Biochemist: The target is the SCP2 sterol-binding domain-containing protein from a Thermoleophilia bacterium, possibly a single domain of it: MAETATVVAVFKDMEGKFKADKAAGIDATFQFDITGDGGGQWNAKIENGEATFSEGAAEAPTVTITALDEDWVNIVNGQLNPQMAFMTGKIKVKGDIGLATKLGTLFL

The starting design is a minibinder of 77 residues: SNLSKEEMKKKAKELLEEAAKKLAKEYGEDVTKEGKDEFVRIIEGASNEVLEVYLDPDEVEYKLEYLVFIHKQKRAQ

Co-folded model of the target and the binder:
Amino acid sequence: MAETATVVAVFKDMEGKFKADKAAGIDATFQFDITGDGGGQWNAKIENGEATFSEGAAEAPTVTITALDEDWVNIVNGQLNPQMAFMTGKIKVKGDIGLATKLGTLFL
Amino acid sequence: SNLSKEEMKKKAKELLEEAAKKLAKEYGEDVTKEGKDEFVRIIEGASNEVLEVYLDPDEVEYKLEYLVFIHKQKRAQ
Repeated sequence: MAETATVVAVFKDMEGKFKADKAAGIDATFQFDITGDGGGQWNAKIENGEATFSEGAAEAPTVTITALDEDWVNIVNGQLNPQMAFMTGKIKVKGDIGLATKLGTLFL
Repeated sequence: SNLSKEEMKKKAKELLEEAAKKLAKEYGEDVTKEGKDEFVRIIEGASNEVLEVYLDPDEVEYKLEYLVFIHKQKRAQ
């Protein structure tokens, strides 16, 4: 199990890595539901080439990504490939699957 | 499930063929085939736990669609 401070740190890392030039034309909200003792909820709202990260649940997310805290840390740190994580069930996706495929390009 | 590993792989591949026929009409034959071929390789290497997920036709279609979008992005770069 990852600690909450570790998961908070990886979301700050994702915010710093956000690729505005890859976000052109995207108006969407990613919801991240991180399970486990170190988990929590975050969302990233993308509009006008910018991303705003917030703690908590968004009202109407375009896509929801669910992962265990340890798996999520490994994905963001480059230890677990996000495509294989989805294919093998370590990430669950609900909503816009096409947007989900852009997770790596936008934030990782 | 009560299926053997080889029976699960066979069933997963059958469901994958059905999903690929449907998605090829929407996304095109070539990119769908790229996603399908990748999924076959994943099925061949999958654990029993992962193969159980692939016995659900909706999961197979959703995961193939994910791979189709991945390959579409590679083509656009």

Structural biologist: Every structure and outcome here reflects a computed view of the interface, and none is a laboratory measurement.

Biochemist: Does E65K leave predicted binding intact?

Structural biologist: Yes, essentially untouched. Glu65, on the binder's fourth helix, rests against the target's Ile97, and lysine does the same. Reversing the charge makes little difference, which suggests the contact relies on the carbon stem both side chains share. The starting design stays the running best.

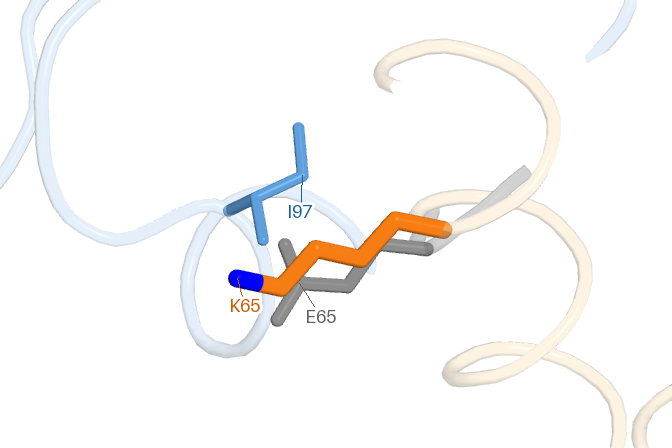
E65K beside the target's Ile97, with the old side chain in gray, the new one in orange and target residues in blue. Each close-up shows one of several predicted models, with close polar atoms joined by dashes; the discussion ignores those that don't recur across predictions.

Biochemist: Is predicted binding tighter or looser after I70D?

Structural biologist: Looser. Ile70, also on the fourth helix, packs against the target's Gln83 and Thr101, whereas aspartate only grazes them. The binder's Tyr66 and Leu67 pick up contacts with the target's Ala100 and Gln83, respectively, but that doesn't compensate. A short, charged side chain is probably a poor substitute for a hydrocarbon covering this patch.

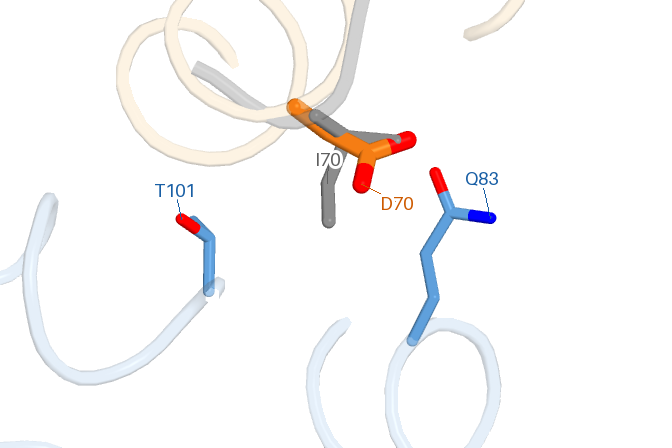
I70D with the target's Gln83 and Thr101.

Biochemist: Is the K63I design expected to bind better than the running best, worse, or the same?

Structural biologist: Much worse. Lys63, on the fourth helix, lies against the target's Phe86 and Met87 and hydrogen-bonds to the backbone of Phe86. With isoleucine, the binder has no reliable predicted placement. The likely problem is that isoleucine is shorter and its side chain cannot donate a hydrogen bond.

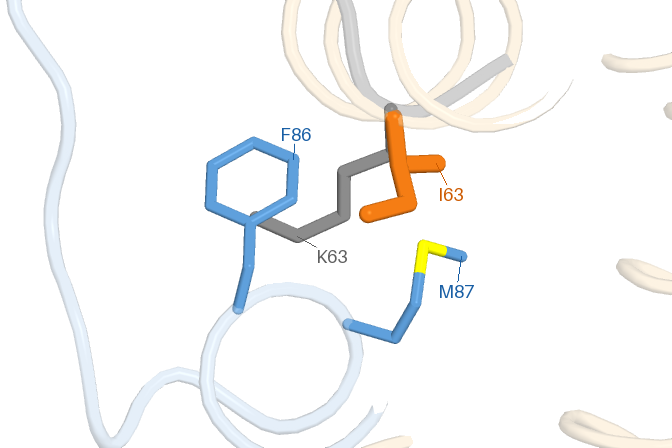
K63I laid onto the earlier design's pose, with the target's Phe86 and Met87.

Biochemist: Would the Y54H design be preferred over the running best for engaging the target?

Structural biologist: No, the running best is predicted to bind better. Tyr54, on the binder's third helix, hydrogen-bonds to the backbone of the target's Met87. Histidine keeps that bond, but the binder's Tyr62 loses its own to the backbone of the target's Val93. Perhaps the smaller ring shifts how the binder sits.

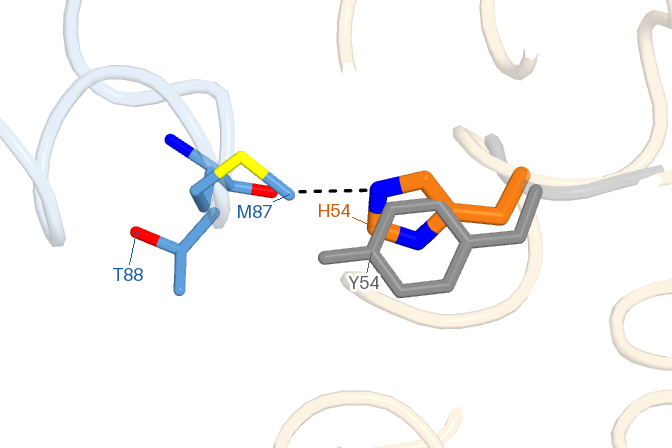
Y54H with the target's Met87 and Thr88.

Biochemist: Does modelled binding hold up with F69L?

Structural biologist: Yes, and it improves. Phe69, on the fourth helix, touches the target's Ile97 and Gly98, while leucine touches only Ile97. A lost contact doesn't explain the gain, though a smaller, still hydrophobic side chain may fit more comfortably here. F69L is carried forward in the new running best.

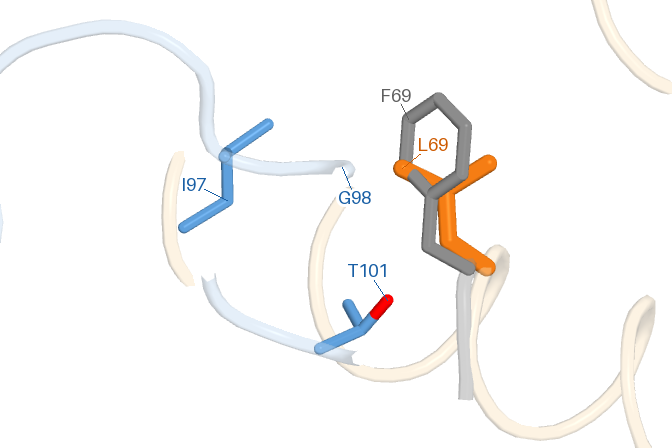
F69L with the target's Ile97, Gly98 and Thr101.

Biochemist: Do the predictions show tighter or looser binding after K10A?

Structural biologist: Neither, really. Position 10 is on the binder's first helix, where neither lysine nor alanine makes lasting contact with the target. The swap isn't kept.

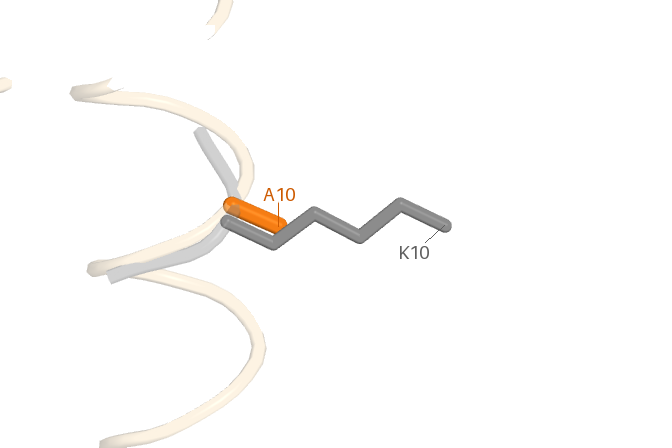
K10A, with no target residue close enough to be drawn.

Biochemist: For predicted binding, is F39V better, worse, or the same as the running best?

Structural biologist: About the same. Phe39, on the binder's second helix, leans on the target's Met87, which valine hardly reaches. The binder's Ile42 also loses the target's Met84, and its Tyr62 loses the target's Phe86. These contacts seem dispensable, perhaps because other binder residues still surround Met87. Phe39 stays.

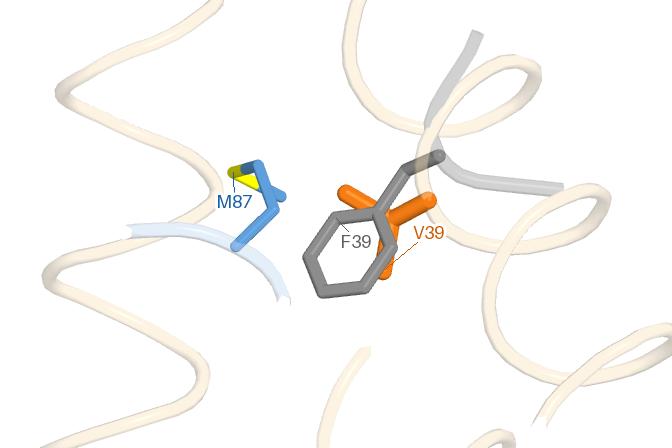
F39V with the target's Met87.

Biochemist: Would Y66L be favored over the running best?

Structural biologist: No, its predicted binding is far weaker. Tyr66, on the fourth helix, spreads across the target's Gln83, Phe86, Ile97 and Thr101. Leucine lets go of Gln83 and keeps the rest. The binder's Tyr62 also loses a hydrogen bond to the backbone of the target's Gly95, and its Glu65 slips off Ile97. The broad ring may help seat this whole stretch of helix.

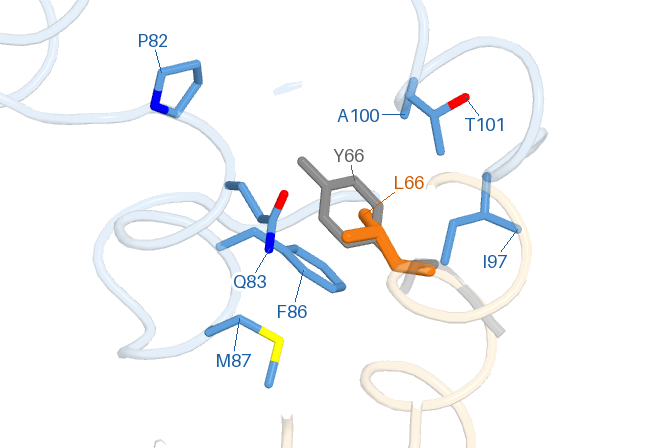
Y66L among target residues including Gln83, Phe86, Ile97 and Thr101.

Biochemist: Is binding predicted to survive F39R?

Structural biologist: No, it is badly impaired. Arginine replaces the binder's ring beside the target's Met87, and no dependable arrangement of the complex emerges. Since valine is tolerated, losing the ring is unlikely to be the cause. More plausibly, a long, charged side chain is unwelcome in these hydrophobic surroundings.

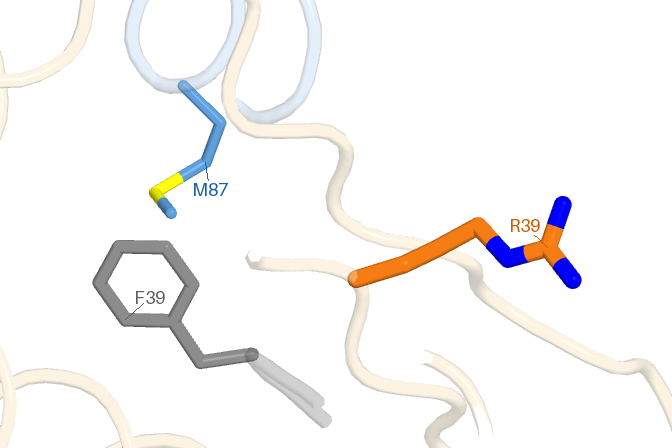
F39R laid onto the earlier design's pose, with the target's Met87.

Biochemist: Should we expect tighter or looser binding after Y66V?

Structural biologist: Much looser, in the prediction. Valine holds on to the target's Phe86 but gives up tyrosine's contacts with Gln83, Ile97 and Thr101. The binder's Tyr62 loses its packing on the target's Val93 and its bond to Gly95, and the binder's Glu65 again leaves Ile97. Together with leucine, this suggests that being hydrophobic isn't enough here without tyrosine's reach.

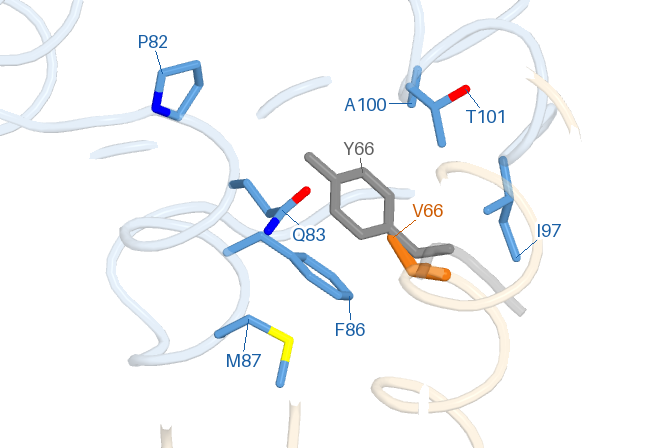
Y66V among target residues including Gln83, Phe86, Ile97 and Thr101.

Biochemist: How does F39I compare with the running best: better, worse, or the same?

Structural biologist: The same, as far as predicted binding goes. Isoleucine preserves phenylalanine's contact with the target's Met87. As with valine, the binder's Ile42 and Tyr62 part from the target's Met84 and Phe86, respectively, at no evident cost. Position 39 seems to want a nonpolar side chain without being particular about size. The running best is unchanged.

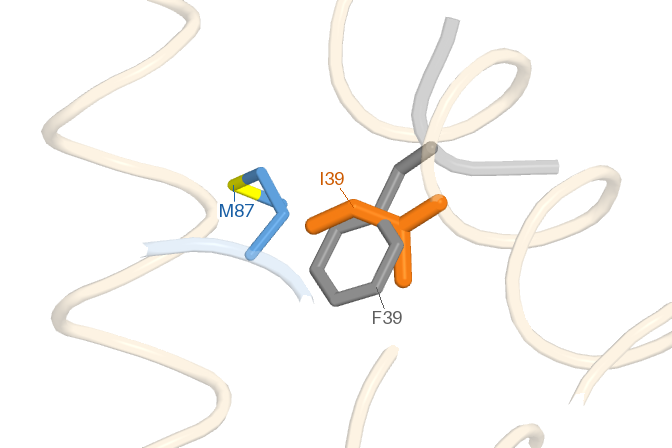
F39I with the target's Met87.

Biochemist: Would the Y54W design be the preferred one for engaging the target?

Structural biologist: No, the running best is expected to bind far better. Tryptophan keeps tyrosine's hydrogen bond to the backbone of the target's Met87 and adds packing on that residue. However, the binder's Tyr62 loses its hold on the target's Val93 and Gly95, and its Glu65 loses Ile97. Both histidine and tryptophan keep the local bond yet disturb the fourth helix's contacts, so ring size and shape probably help position the binder.

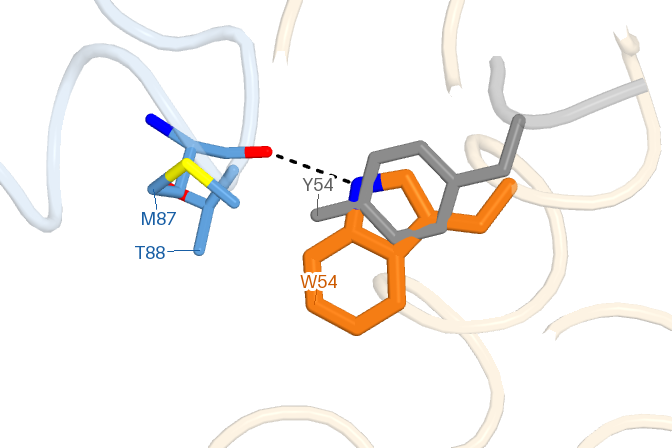
Y54W with the target's Met87 and Thr88.

Biochemist: Does K72A leave computed binding intact?

Structural biologist: Yes, virtually unchanged. Although the binder's Lys72 belongs to the fourth helix, it has no persistent contact with the target, and neither has alanine. This swap isn't carried forward.

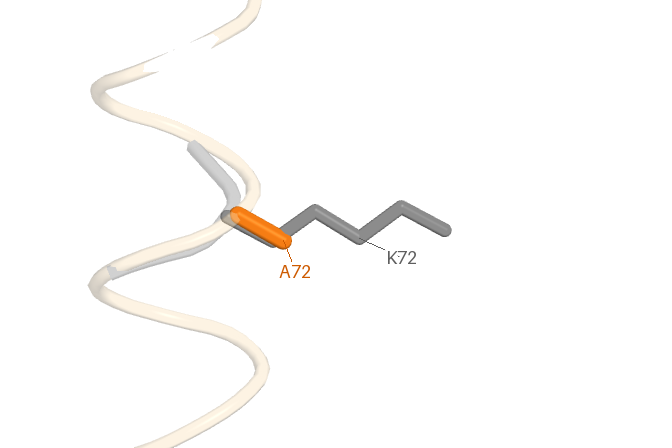
K72A, with no target residue near enough to be shown.

Biochemist: Is modelled binding tighter or looser with L67G?

Structural biologist: Far looser. Leu67, on the binder's fourth helix, packs against the target's Met87. Glycine loses that contact and merely brushes the target's Gln83, and a new contact between the binder's Tyr66 and the target's Ala100 doesn't rescue it. Removing the side chain probably leaves a gap beside Met87, and glycine may also weaken the helix.

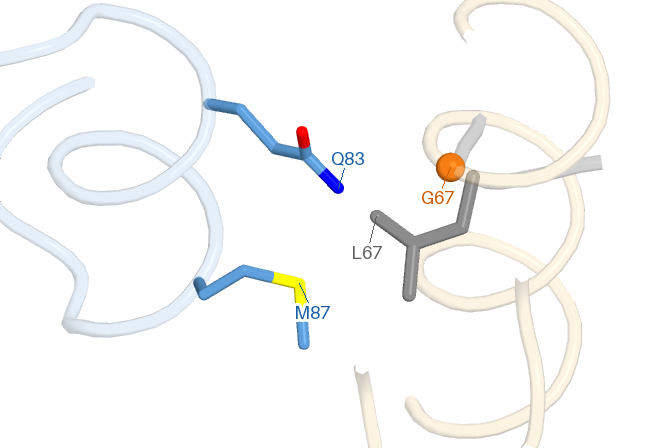
L67G with the target's Gln83 and Met87.

Biochemist: Is Y62K predicted to bind better than the running best, worse, or the same?

Structural biologist: Better. Tyr62, on the fourth helix, packs against the target's Phe86, Val93 and Ile97 and hydrogen-bonds to the backbone of Gly95. Lysine still lies along Phe86 and Ile97, but trades the Val93 packing and Gly95 bond for a hydrogen bond to Val93's backbone. Meanwhile, the binder's Tyr66 gains the target's Ala100, and its Glu65 eases off Ile97. A flexible chain may be better at covering hydrophobic surface while bringing a donor to that strand. Y62K joins F69L in the running best.

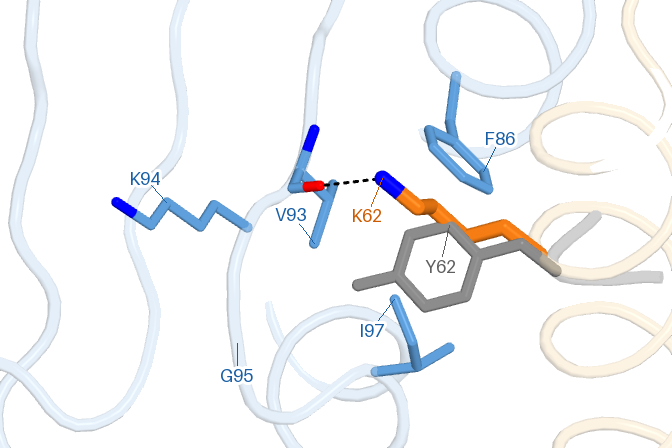
Y62K with the target's Phe86, Val93, Lys94, Gly95 and Ile97.

Biochemist: Would K63Q be chosen over the running best?

Structural biologist: No, it is predicted to bind far more weakly. In place of the binder lysine's bond to the target's Phe86 backbone and its packing on Phe86 and Met87, glutamine yields no trustworthy binding position. Glutamine can donate hydrogen bonds, so a donor alone seems insufficient. Lysine's length, its positive charge or both may be needed.

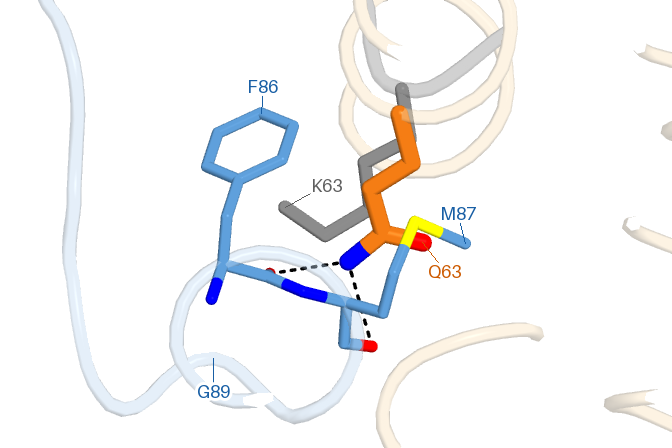
K63Q with the target's Phe86, Met87 and Gly89.

Biochemist: Does predicted binding withstand E65D?

Structural biologist: Yes, it is essentially unaffected. By now the binder's Glu65 only skims the target's Ile97, and the shorter aspartate does likewise. Along with the lysine swap, this marks the position as peripheral. Glu65 stays.

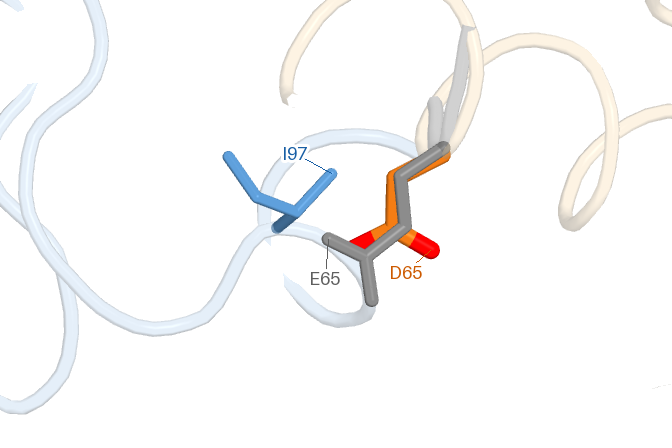
E65D with the target's Ile97.

Biochemist: Tighter or looser predicted binding after K63L?

Structural biologist: Much looser. Again the binder's placement on the target is left uncertain. Leucine could in principle pack against the target's Phe86 and Met87 as lysine does, but its side chain cannot make the backbone hydrogen bond. Like isoleucine and glutamine, it is shorter than lysine and uncharged, so these designs can't separate reach from charge.

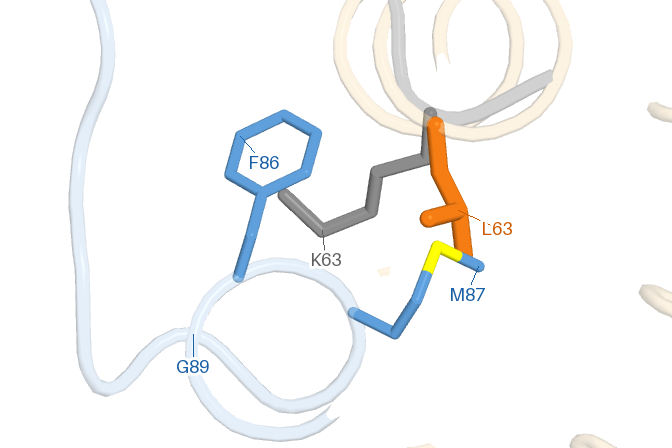
K63L laid onto the earlier design's pose, with the target's Phe86, Met87 and Gly89.

Biochemist: Which design is best overall?

Structural biologist: The one carrying F69L+Y62K, which has a confidently modelled interface and is predicted to bind far better than the start. Its sequence is: SNLSKEEMKKKAKELLEEAAKKLAKEYGEDVTKEGKDEFVRIIEGASNEVLEVYLDPDEVEKKLEYLVLIHKQKRAQ

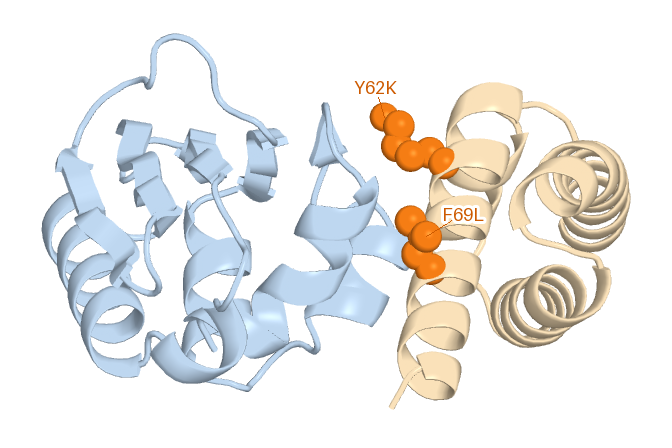
The whole final complex, with the target in pale blue, the binder in pale orange and the side chains that differ from the start as orange spheres.

Biochemist: So what does this target want from a binder?

Structural biologist: The predictions favor covering a largely hydrophobic patch around the target's Phe86, Met87 and Ile97 while hydrogen-bonding to the backbone nearby. The binder's fourth helix does most of this. It needs Lys63's long, positively charged side chain at Phe86, Tyr66's broad ring spanning Gln83 to Thr101, Leu67 against Met87, and a nonpolar residue such as Ile70 over Gln83 and Thr101. On the third helix, tyrosine suits position 54 better than either other ring tried. The gains come from replacing aromatics: lysine at binder position 62, bonding to the target's Val93 backbone, and leucine at 69, against Ile97.

Binder position 39 accepts phenylalanine, isoleucine or valine, and positions 10, 65 and 72 tolerate the swaps tried. The binder's Ile42, Val50 and Gln73 contact the target too, but their preferences are untested. In the binder, the predictions argue against arginine at 39, aspartate at 70, glycine at 67, smaller aliphatic residues at 66, and giving up Tyr54 or Lys63.